Interviewer: What chemical problem does this site pose?

Designer: It mixes exposed aromatic side chains with charged ones, so a binder has to cover greasy surface without burying a charge unpaired. The target is a Terrabacteria group protein annotated with a calcium/calmodulin-dependent protein kinase II association domain, and the binder is a nanobody. Every structure and effect on binding here comes from computation, not experiment.

Interviewer: The target sequence is: MEGEAELWNFLERHLRSIYEGDWATYEATTHEELSLYEWFVTPHRLDGLPFHRFMVEKNWATRGRAYRLDLLEKRLQRYGDVAIFSYTLLLTVEEEAGLRHRAVNESRVAVRFPEGWKVVHVHKSPAG

The starting nanobody is: EVQLVESGGGLVQAGGSLRLSCVASGITLSDYAMAWYRQPPGNERDWVATIFGGFTFYADSVKGRFTVSRDNAKNTLYLQMNSLEPEDTATYYCWDAEYQIWGQGTLVTVSS

The predicted pose of the binder on its target:
Amino acid sequence: MEGEAELWNFLERHLRSIYEGDWATYEATTHEELSLYEWFVTPHRLDGLPFHRFMVEKNWATRGRAYRLDLLEKRLQRYGDVAIFSYTLLLTVEEEAGLRHRAVNESRVAVRFPEGWKVVHVHKSPAG
Amino acid sequence: EVQLVESGGGLVQAGGSLRLSCVASGITLSDYAMAWYRQPPGNERDWVATIFGGFTFYADSVKGRFTVSRDNAKNTLYLQMNSLEPEDTATYYCWDAEYQIWGQGTLVTVSS
């Protein structure tokens, strides 16, 4: 049984794939029927991966620049083959005008499949 | 200075059409998220539509009647509004998610 540190390592690998534009890793750590609430796009639920592929491949969050991710107020709730990650994500990106900071509250639900853990649901809301 | 300026509002009869424009200045629009919101008189600002890359999203109340589009060559976001109803009466605002800025709004009044 994977320990808590291994689950946080899984989540960090999944998150870094987003901010580094690594679609192969994102797809490998995400279920094809992923659901998402992304407050700045639409109040409606988004289902499936085509929107996420667009987001990851365009690398909008960092655009290939130096960045730092910090997860604050982390909480892992595990129920057998289900893991619920909650945290405030702080993204710092080095831009030409200086450092840019963004914060978002996130929860992600992951499920263990035979091929490994995959994220199945993401909910984001404004932090602060 | 970075600004979004909406235009195209006015008085229209129910069943009519209007096309709103939102021209950006001081920045070049990208494929990142932009949205239309509206504020009916005496009410809160409500989400109407979002465009993000090749994806479009609509509030249920406008789906099928409104179309959001973008012309990067003209640095302009559009909202085509068809089959207008009196309930569509509102000040319409353009919003850019990348810069987190709002336009000043353009008033649409739909008479019965």

Numbering is sequential along each chain, and each variant is compared with the parent sequence, the best so far. What does Y32N do, in the binding loop CDR1?

Designer: Predicted affinity is lower. The binder's Tyr32 rests against target Phe40 and Trp60, while the variant has no reliable pose. Small, polar asparagine probably cannot cover those rings.

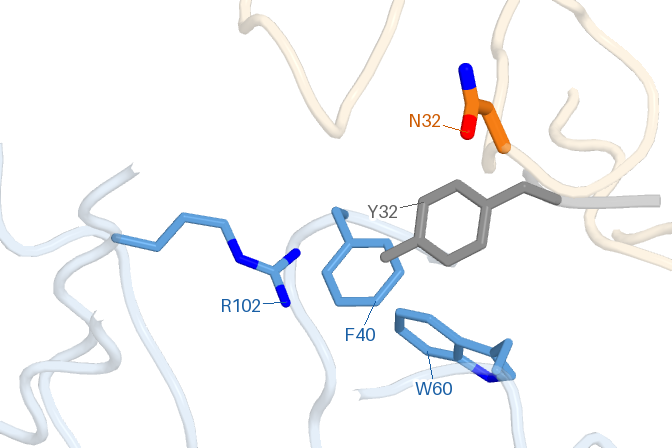
Y32N near target Phe40, Trp60 and Arg102, with the old side chain gray, the new one orange and the target blue. In every panel, a dashed line is a polar contact in that particular model; a bond that most other predictions lack is treated as absent in the text.

Interviewer: And D31S, next door?

Designer: It gives much lower predicted affinity. Binder Asp31 lies against target Trp60, and with serine the model finds no convincing placement. Losing the charge or the reach may matter, but that one contact doesn't explain so large a drop.

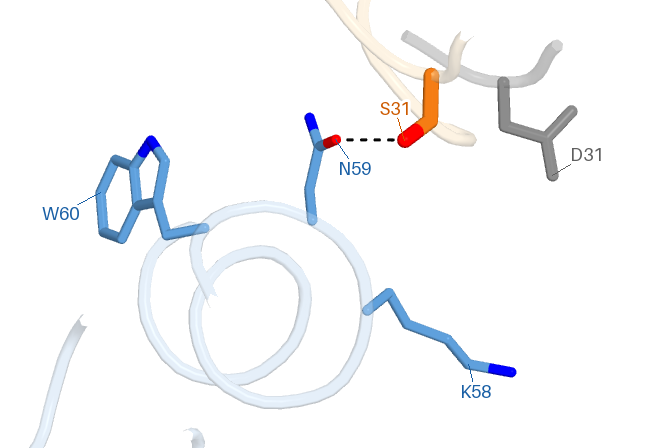
D31S beside target Lys58, Asn59 and Trp60.

Interviewer: What about T50V with F57M, in CDR2?

Designer: Predicted affinity is higher, and this becomes the parent sequence. Binder Thr50 hydrogen-bonds to the backbone of target Val41; valine lacks the hydroxyl and only grazes Val41 and Thr42. Binder Phe57 touches target Val41, Thr42, Leu46 and Phe51, whereas flexible methionine settles on His44 and Leu46.

The pose shifts too. Binder Tyr32 leaves target Phe40 and Trp60, and binder Asp31 trades Trp60 for a salt bridge with Lys58 and a backbone hydrogen bond to Arg63. The new seating may explain the gain, though neither substitution can be credited alone.

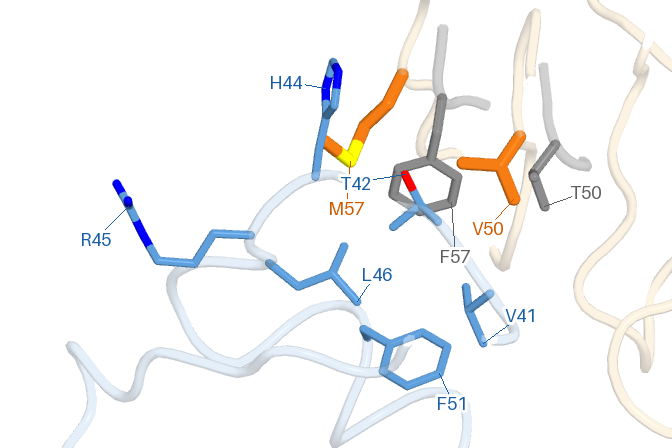
T50V and F57M with target Val41, Thr42, His44, Leu46 and Phe51.

Interviewer: How does D31Y fare with F52L, in CDR2?

Designer: Much lower predicted affinity, with no trustworthy pose. Tyrosine cannot form the salt bridge from binder Asp31 to target Lys58. Leucine removes the ring that binder Phe52 sets against target Leu46, Pro50, Phe51 and Phe54. Either loss could be responsible.

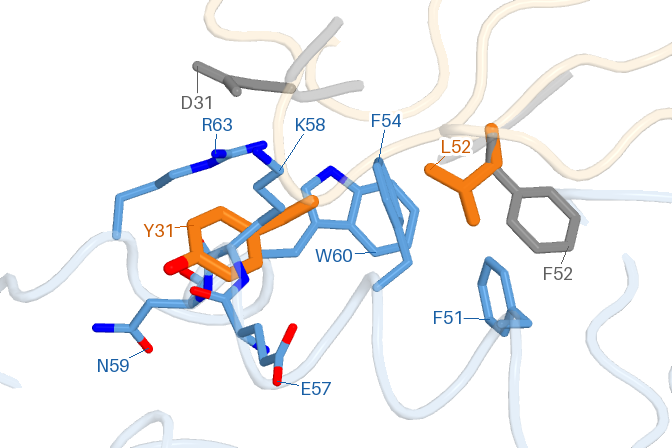
D31Y and F52L laid onto the parent's pose, near target Phe51, Phe54, Lys58 and Arg63.

Interviewer: And D31Y with Y32W?

Designer: Again predicted affinity is far lower. The binder gives up its acid beside target Lys58 and enlarges the ring that lies on target Arg63. No dependable pose emerges, so crowding is only a guess.

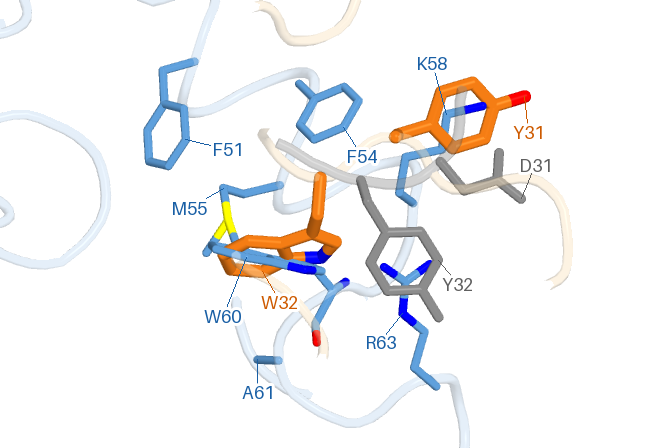
D31Y and Y32W overlaid on the parent's pose, near target Lys58, Trp60 and Arg63.

Interviewer: What happens with Y32D and G53V, spanning CDR1 and CDR2?

Designer: Predicted affinity ends up much lower, and the placement is uncertain. Aspartate might pair with target Arg63, but it sacrifices the broad face binder Tyr32 offers that residue. Binder Gly53 just brushes target Phe54, and a branched valine could crowd it or strain the loop.

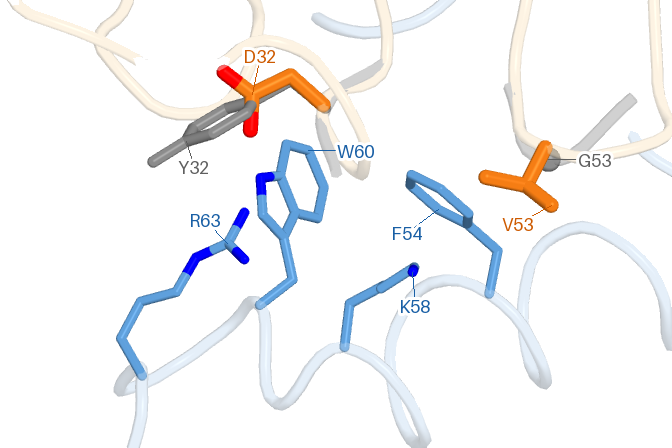
Y32D and G53V on the parent's pose, with target Phe54, Lys58 and Arg63.

Interviewer: Take F55I in CDR2 with A97S in CDR3.

Designer: That pair has lower predicted affinity. Binder Phe55 sits on target Pro50, which isoleucine hardly reaches. Binder Ala97 nestles against target Phe40, Val41 and Trp60; serine keeps only Phe40 and adds a hydrogen bond to Asn59. Binder Asp31 also moves its salt bridge from target Lys58 to Arg63. The new polar contacts apparently don't repay the lost packing.

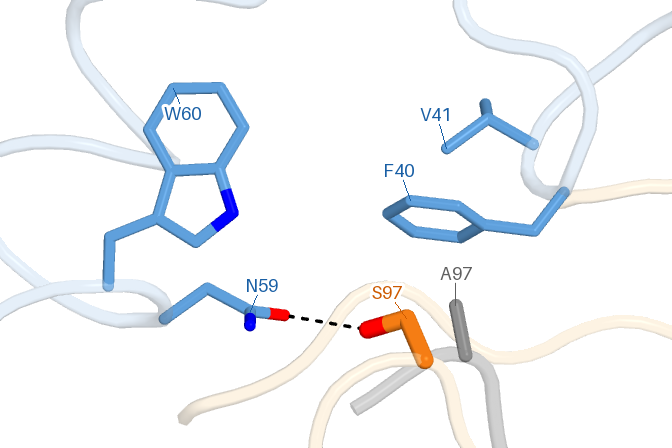
A97S among target Phe40, Val41, Asn59 and Trp60.

Interviewer: And F55I with M57F?

Designer: Here predicted affinity is far lower, with no credible pose. The binder loses its ring over target Pro50, and a rigid ring replaces the methionine on target His44 and Leu46. Phenylalanine may no longer suit the shifted pose, but its effect isn't isolated.

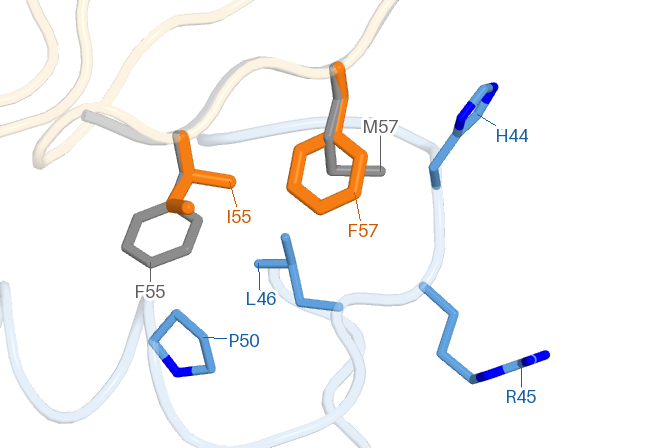
F55I and M57F laid onto the parent's pose, near target His44, Leu46 and Pro50.

Interviewer: What of D31F with Y32I?

Designer: The result is much lower predicted affinity. Binder Phe31 still touches target Lys58, but without aspartate's salt bridge or the backbone hydrogen bond to Arg63. Binder Ile32 contacts target Trp60 instead of Arg63, and binder Ala33 gains Val41. Greasy contacts seem a poor exchange for polar ones along this basic edge.

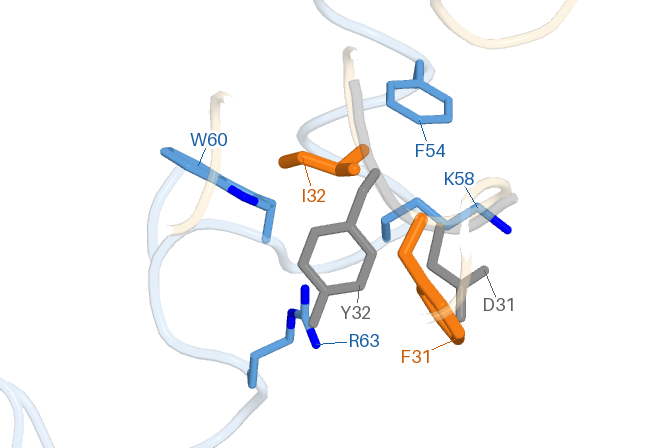
D31F and Y32I with target Phe54, Lys58, Trp60 and Arg63.

Interviewer: And A97K alone?

Designer: Predicted affinity is far lower, and the model cannot place the variant with confidence. The methyl of binder Ala97 fits against target Phe40, Val41 and Trp60. A long, charged lysine is probably hard to accommodate there.

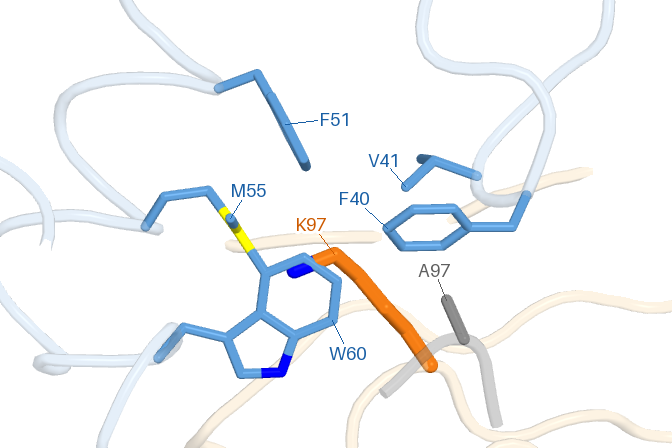
A97K overlaid on the parent's pose, with target Phe40, Val41 and Trp60.

Interviewer: What does S30A do, in CDR1?

Designer: Predicted affinity is higher, so it joins the parent sequence. Binder Ser30 only skims target Phe54 and Lys58, and alanine skims just Phe54, so direct contact explains little. Its neighbours rearrange, though. Binder Asp31 switches its salt bridge from target Lys58 to Arg63 and makes a backbone-to-backbone hydrogen bond with Asn59. Binder Tyr32 moves from target Arg63 onto Asn59. Removing the hydroxyl may let the loop settle differently.

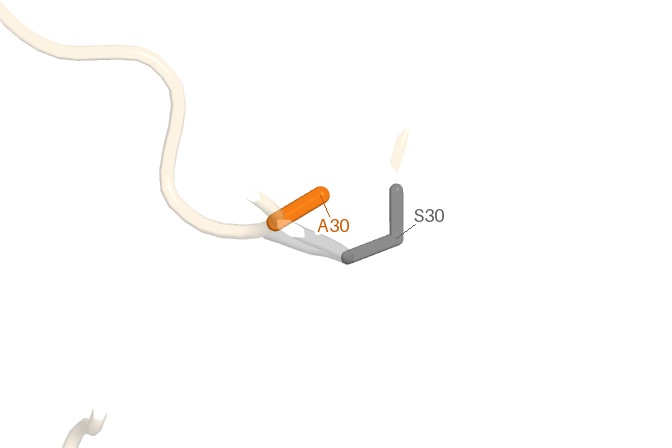
S30A, with no target residue close enough to be drawn.

Interviewer: How about F52Y with A97P?

Designer: Together they give higher predicted affinity, and both are carried forward. Binder Tyr52 keeps the ring contacts with target Phe51 and Phe54. Binder Pro97 retains alanine's contact with target Phe40 and backbone hydrogen bond to Arg102, and adds Val41, which alanine no longer reaches in this parent. Proline may fill that nonpolar spot and stiffen CDR3, but the two contributions can't be separated.

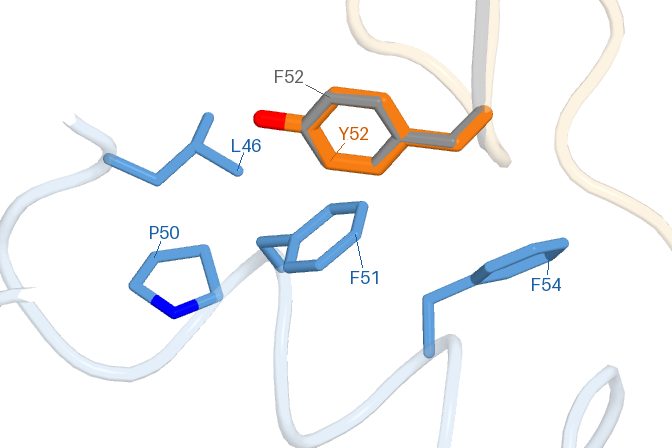
F52Y with target Leu46, Pro50, Phe51 and Phe54.

Interviewer: And D31N with Y99E, in CDR3?

Designer: Predicted affinity is much lower, despite new polar contacts. Binder Asn31 hydrogen-bonds to target Lys58 and Arg63, but aspartate's backbone bond to Asn59 is gone. Binder Tyr99 lies on target Glu95 and Arg100 and hydrogen-bonds to Glu95; glutamate keeps only a salt bridge to Arg100. Binder Ala33 also loses target Met55 and Asn59. One ion pair seems not to replace a ring and a well-seated loop.

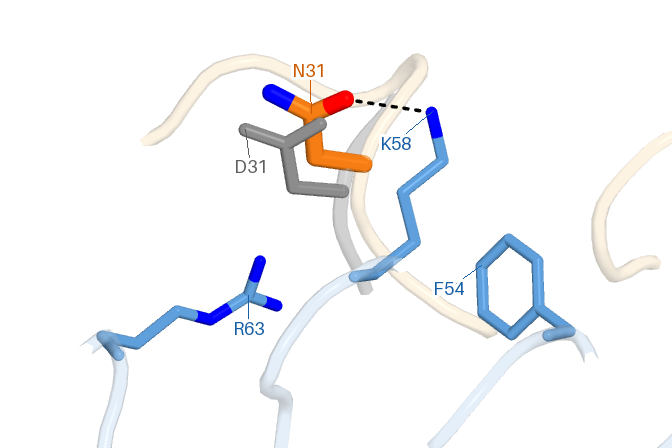
D31N near target Phe54, Lys58 and Arg63.

Interviewer: What about A33Y and A35F, in CDR1?

Designer: They leave predicted affinity far lower, without a reliable pose. Binder Ala33 sits against target Met55, its backbone bonded to Asn59, while binder Ala35 lightly touches target Val41. Two rings in place of methyls plausibly prevent that close approach.

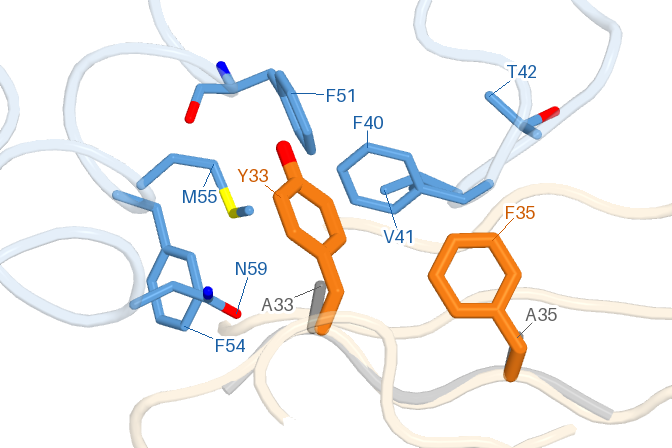
A33Y and A35F laid onto the parent's pose, near target Val41, Met55 and Asn59.

Interviewer: And Y52L with W95F, in CDR3?

Designer: Much lower predicted affinity. Binder Leu52 keeps target Phe54 and reaches Met55 and Asn59, but leaves Phe51, which binder Phe55 picks up. Binder Trp95 hydrogen-bonds to the backbone of target Phe40; phenylalanine lacks the ring NH and makes no lasting contact. Both losses may contribute.

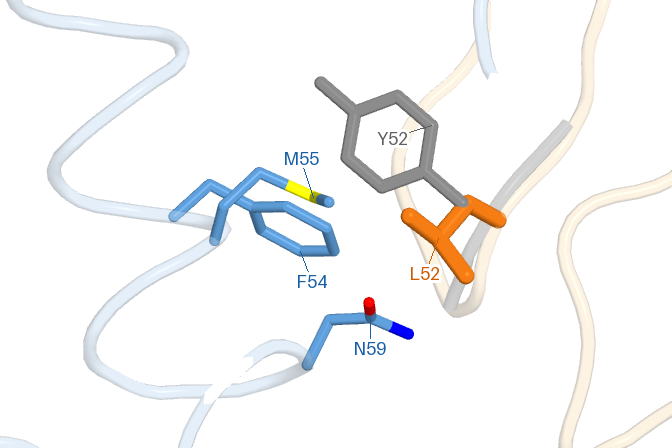
Y52L with target Phe54, Met55 and Asn59, the old binder laid onto the new pose.

Interviewer: What comes of D31F with E98Q, in CDR3?

Designer: Predicted affinity is far lower, and the pose is unresolved. Binder Glu98 forms salt bridges and backbone hydrogen bonds with target Arg100 and Arg102, plus a hydrogen bond to Asn59. Neutral glutamine cannot make those salt bridges. Still, phenylalanine also removes the binder's acid beside target Lys58, so either could account for the drop.

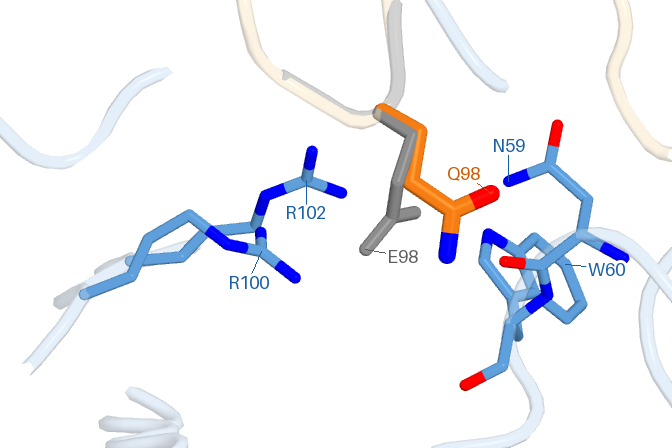
E98Q on the parent's pose, with target Asn59, Trp60, Arg100 and Arg102.

Interviewer: And Y52H with Y99F?

Designer: Predicted affinity comes out much lower, with no convincing placement. Histidine gives the binder a smaller, more polar ring against target Phe51 and Phe54. Phenylalanine lacks the hydroxyl that presumably bonds binder Tyr99 to target Glu95. Which matters more is unclear.

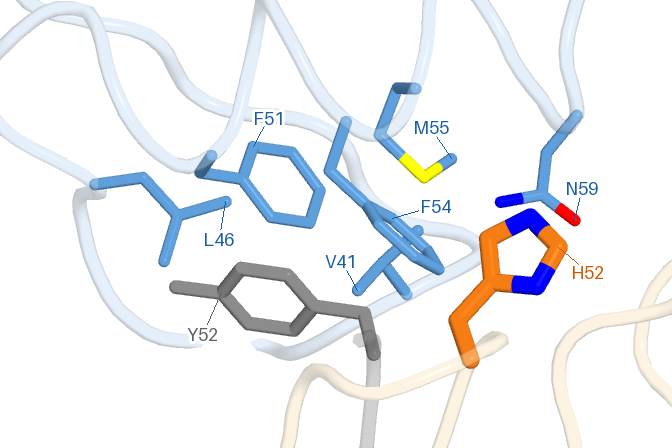
Y52H near target Phe51, Phe54, Met55 and Asn59.

Interviewer: Which design is best overall?

Designer: The one carrying S30A, T50V, F52Y, F57M and A97P. Its predicted affinity is far higher than the starting nanobody's, and its interface is confidently modelled.

Its sequence is: EVQLVESGGGLVQAGGSLRLSCVASGITLADYAMAWYRQPPGNERDWVAVIYGGFTMYADSVKGRFTVSRDNAKNTLYLQMNSLEPEDTATYYCWDPEYQIWGQGTLVTVSS

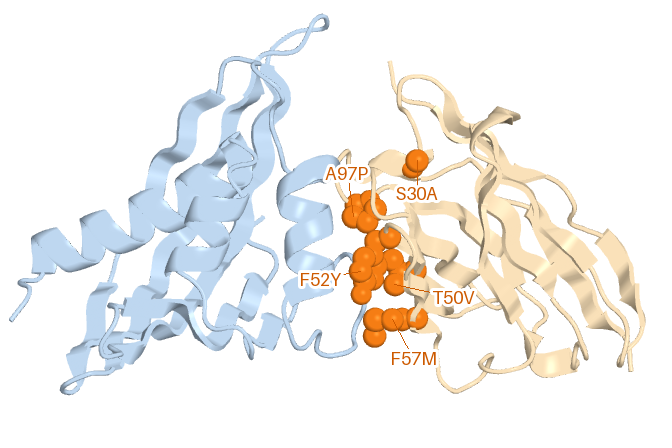
The final complex, target pale blue and binder pale orange, with side chains that differ from the start as orange spheres.

Interviewer: So what does this target want from a binder?

Designer: The predictions favor fitted nonpolar packing bordered by polar contacts. In the binder's CDR2, that means a tyrosine or phenylalanine ring at 52 on target Phe51 and Phe54, Phe55 on Pro50, and Met57, alongside Val50, reaching His44 and Leu46. Binder Trp47, in the framework, and Trp95 hydrogen-bond to the target backbone at Val41 and Phe40.

In CDR3, they favor compact, nonpolar Pro97 against target Phe40 and Val41, acidic Glu98 between Arg100 and Arg102, and Tyr99 on Glu95. In CDR1, they favor alanine at 30 and 33, with Asp31 and Tyr32 along target Lys58, Asn59 and Arg63.

The changes to avoid are replacing binder Asp31 or Tyr32, putting lysine at 97 and, probably, adding bulk at 33 and 35. Most substitutions come in pairs, so the single changes at binder positions 30, 31, 32 and 97 give the firmest guidance.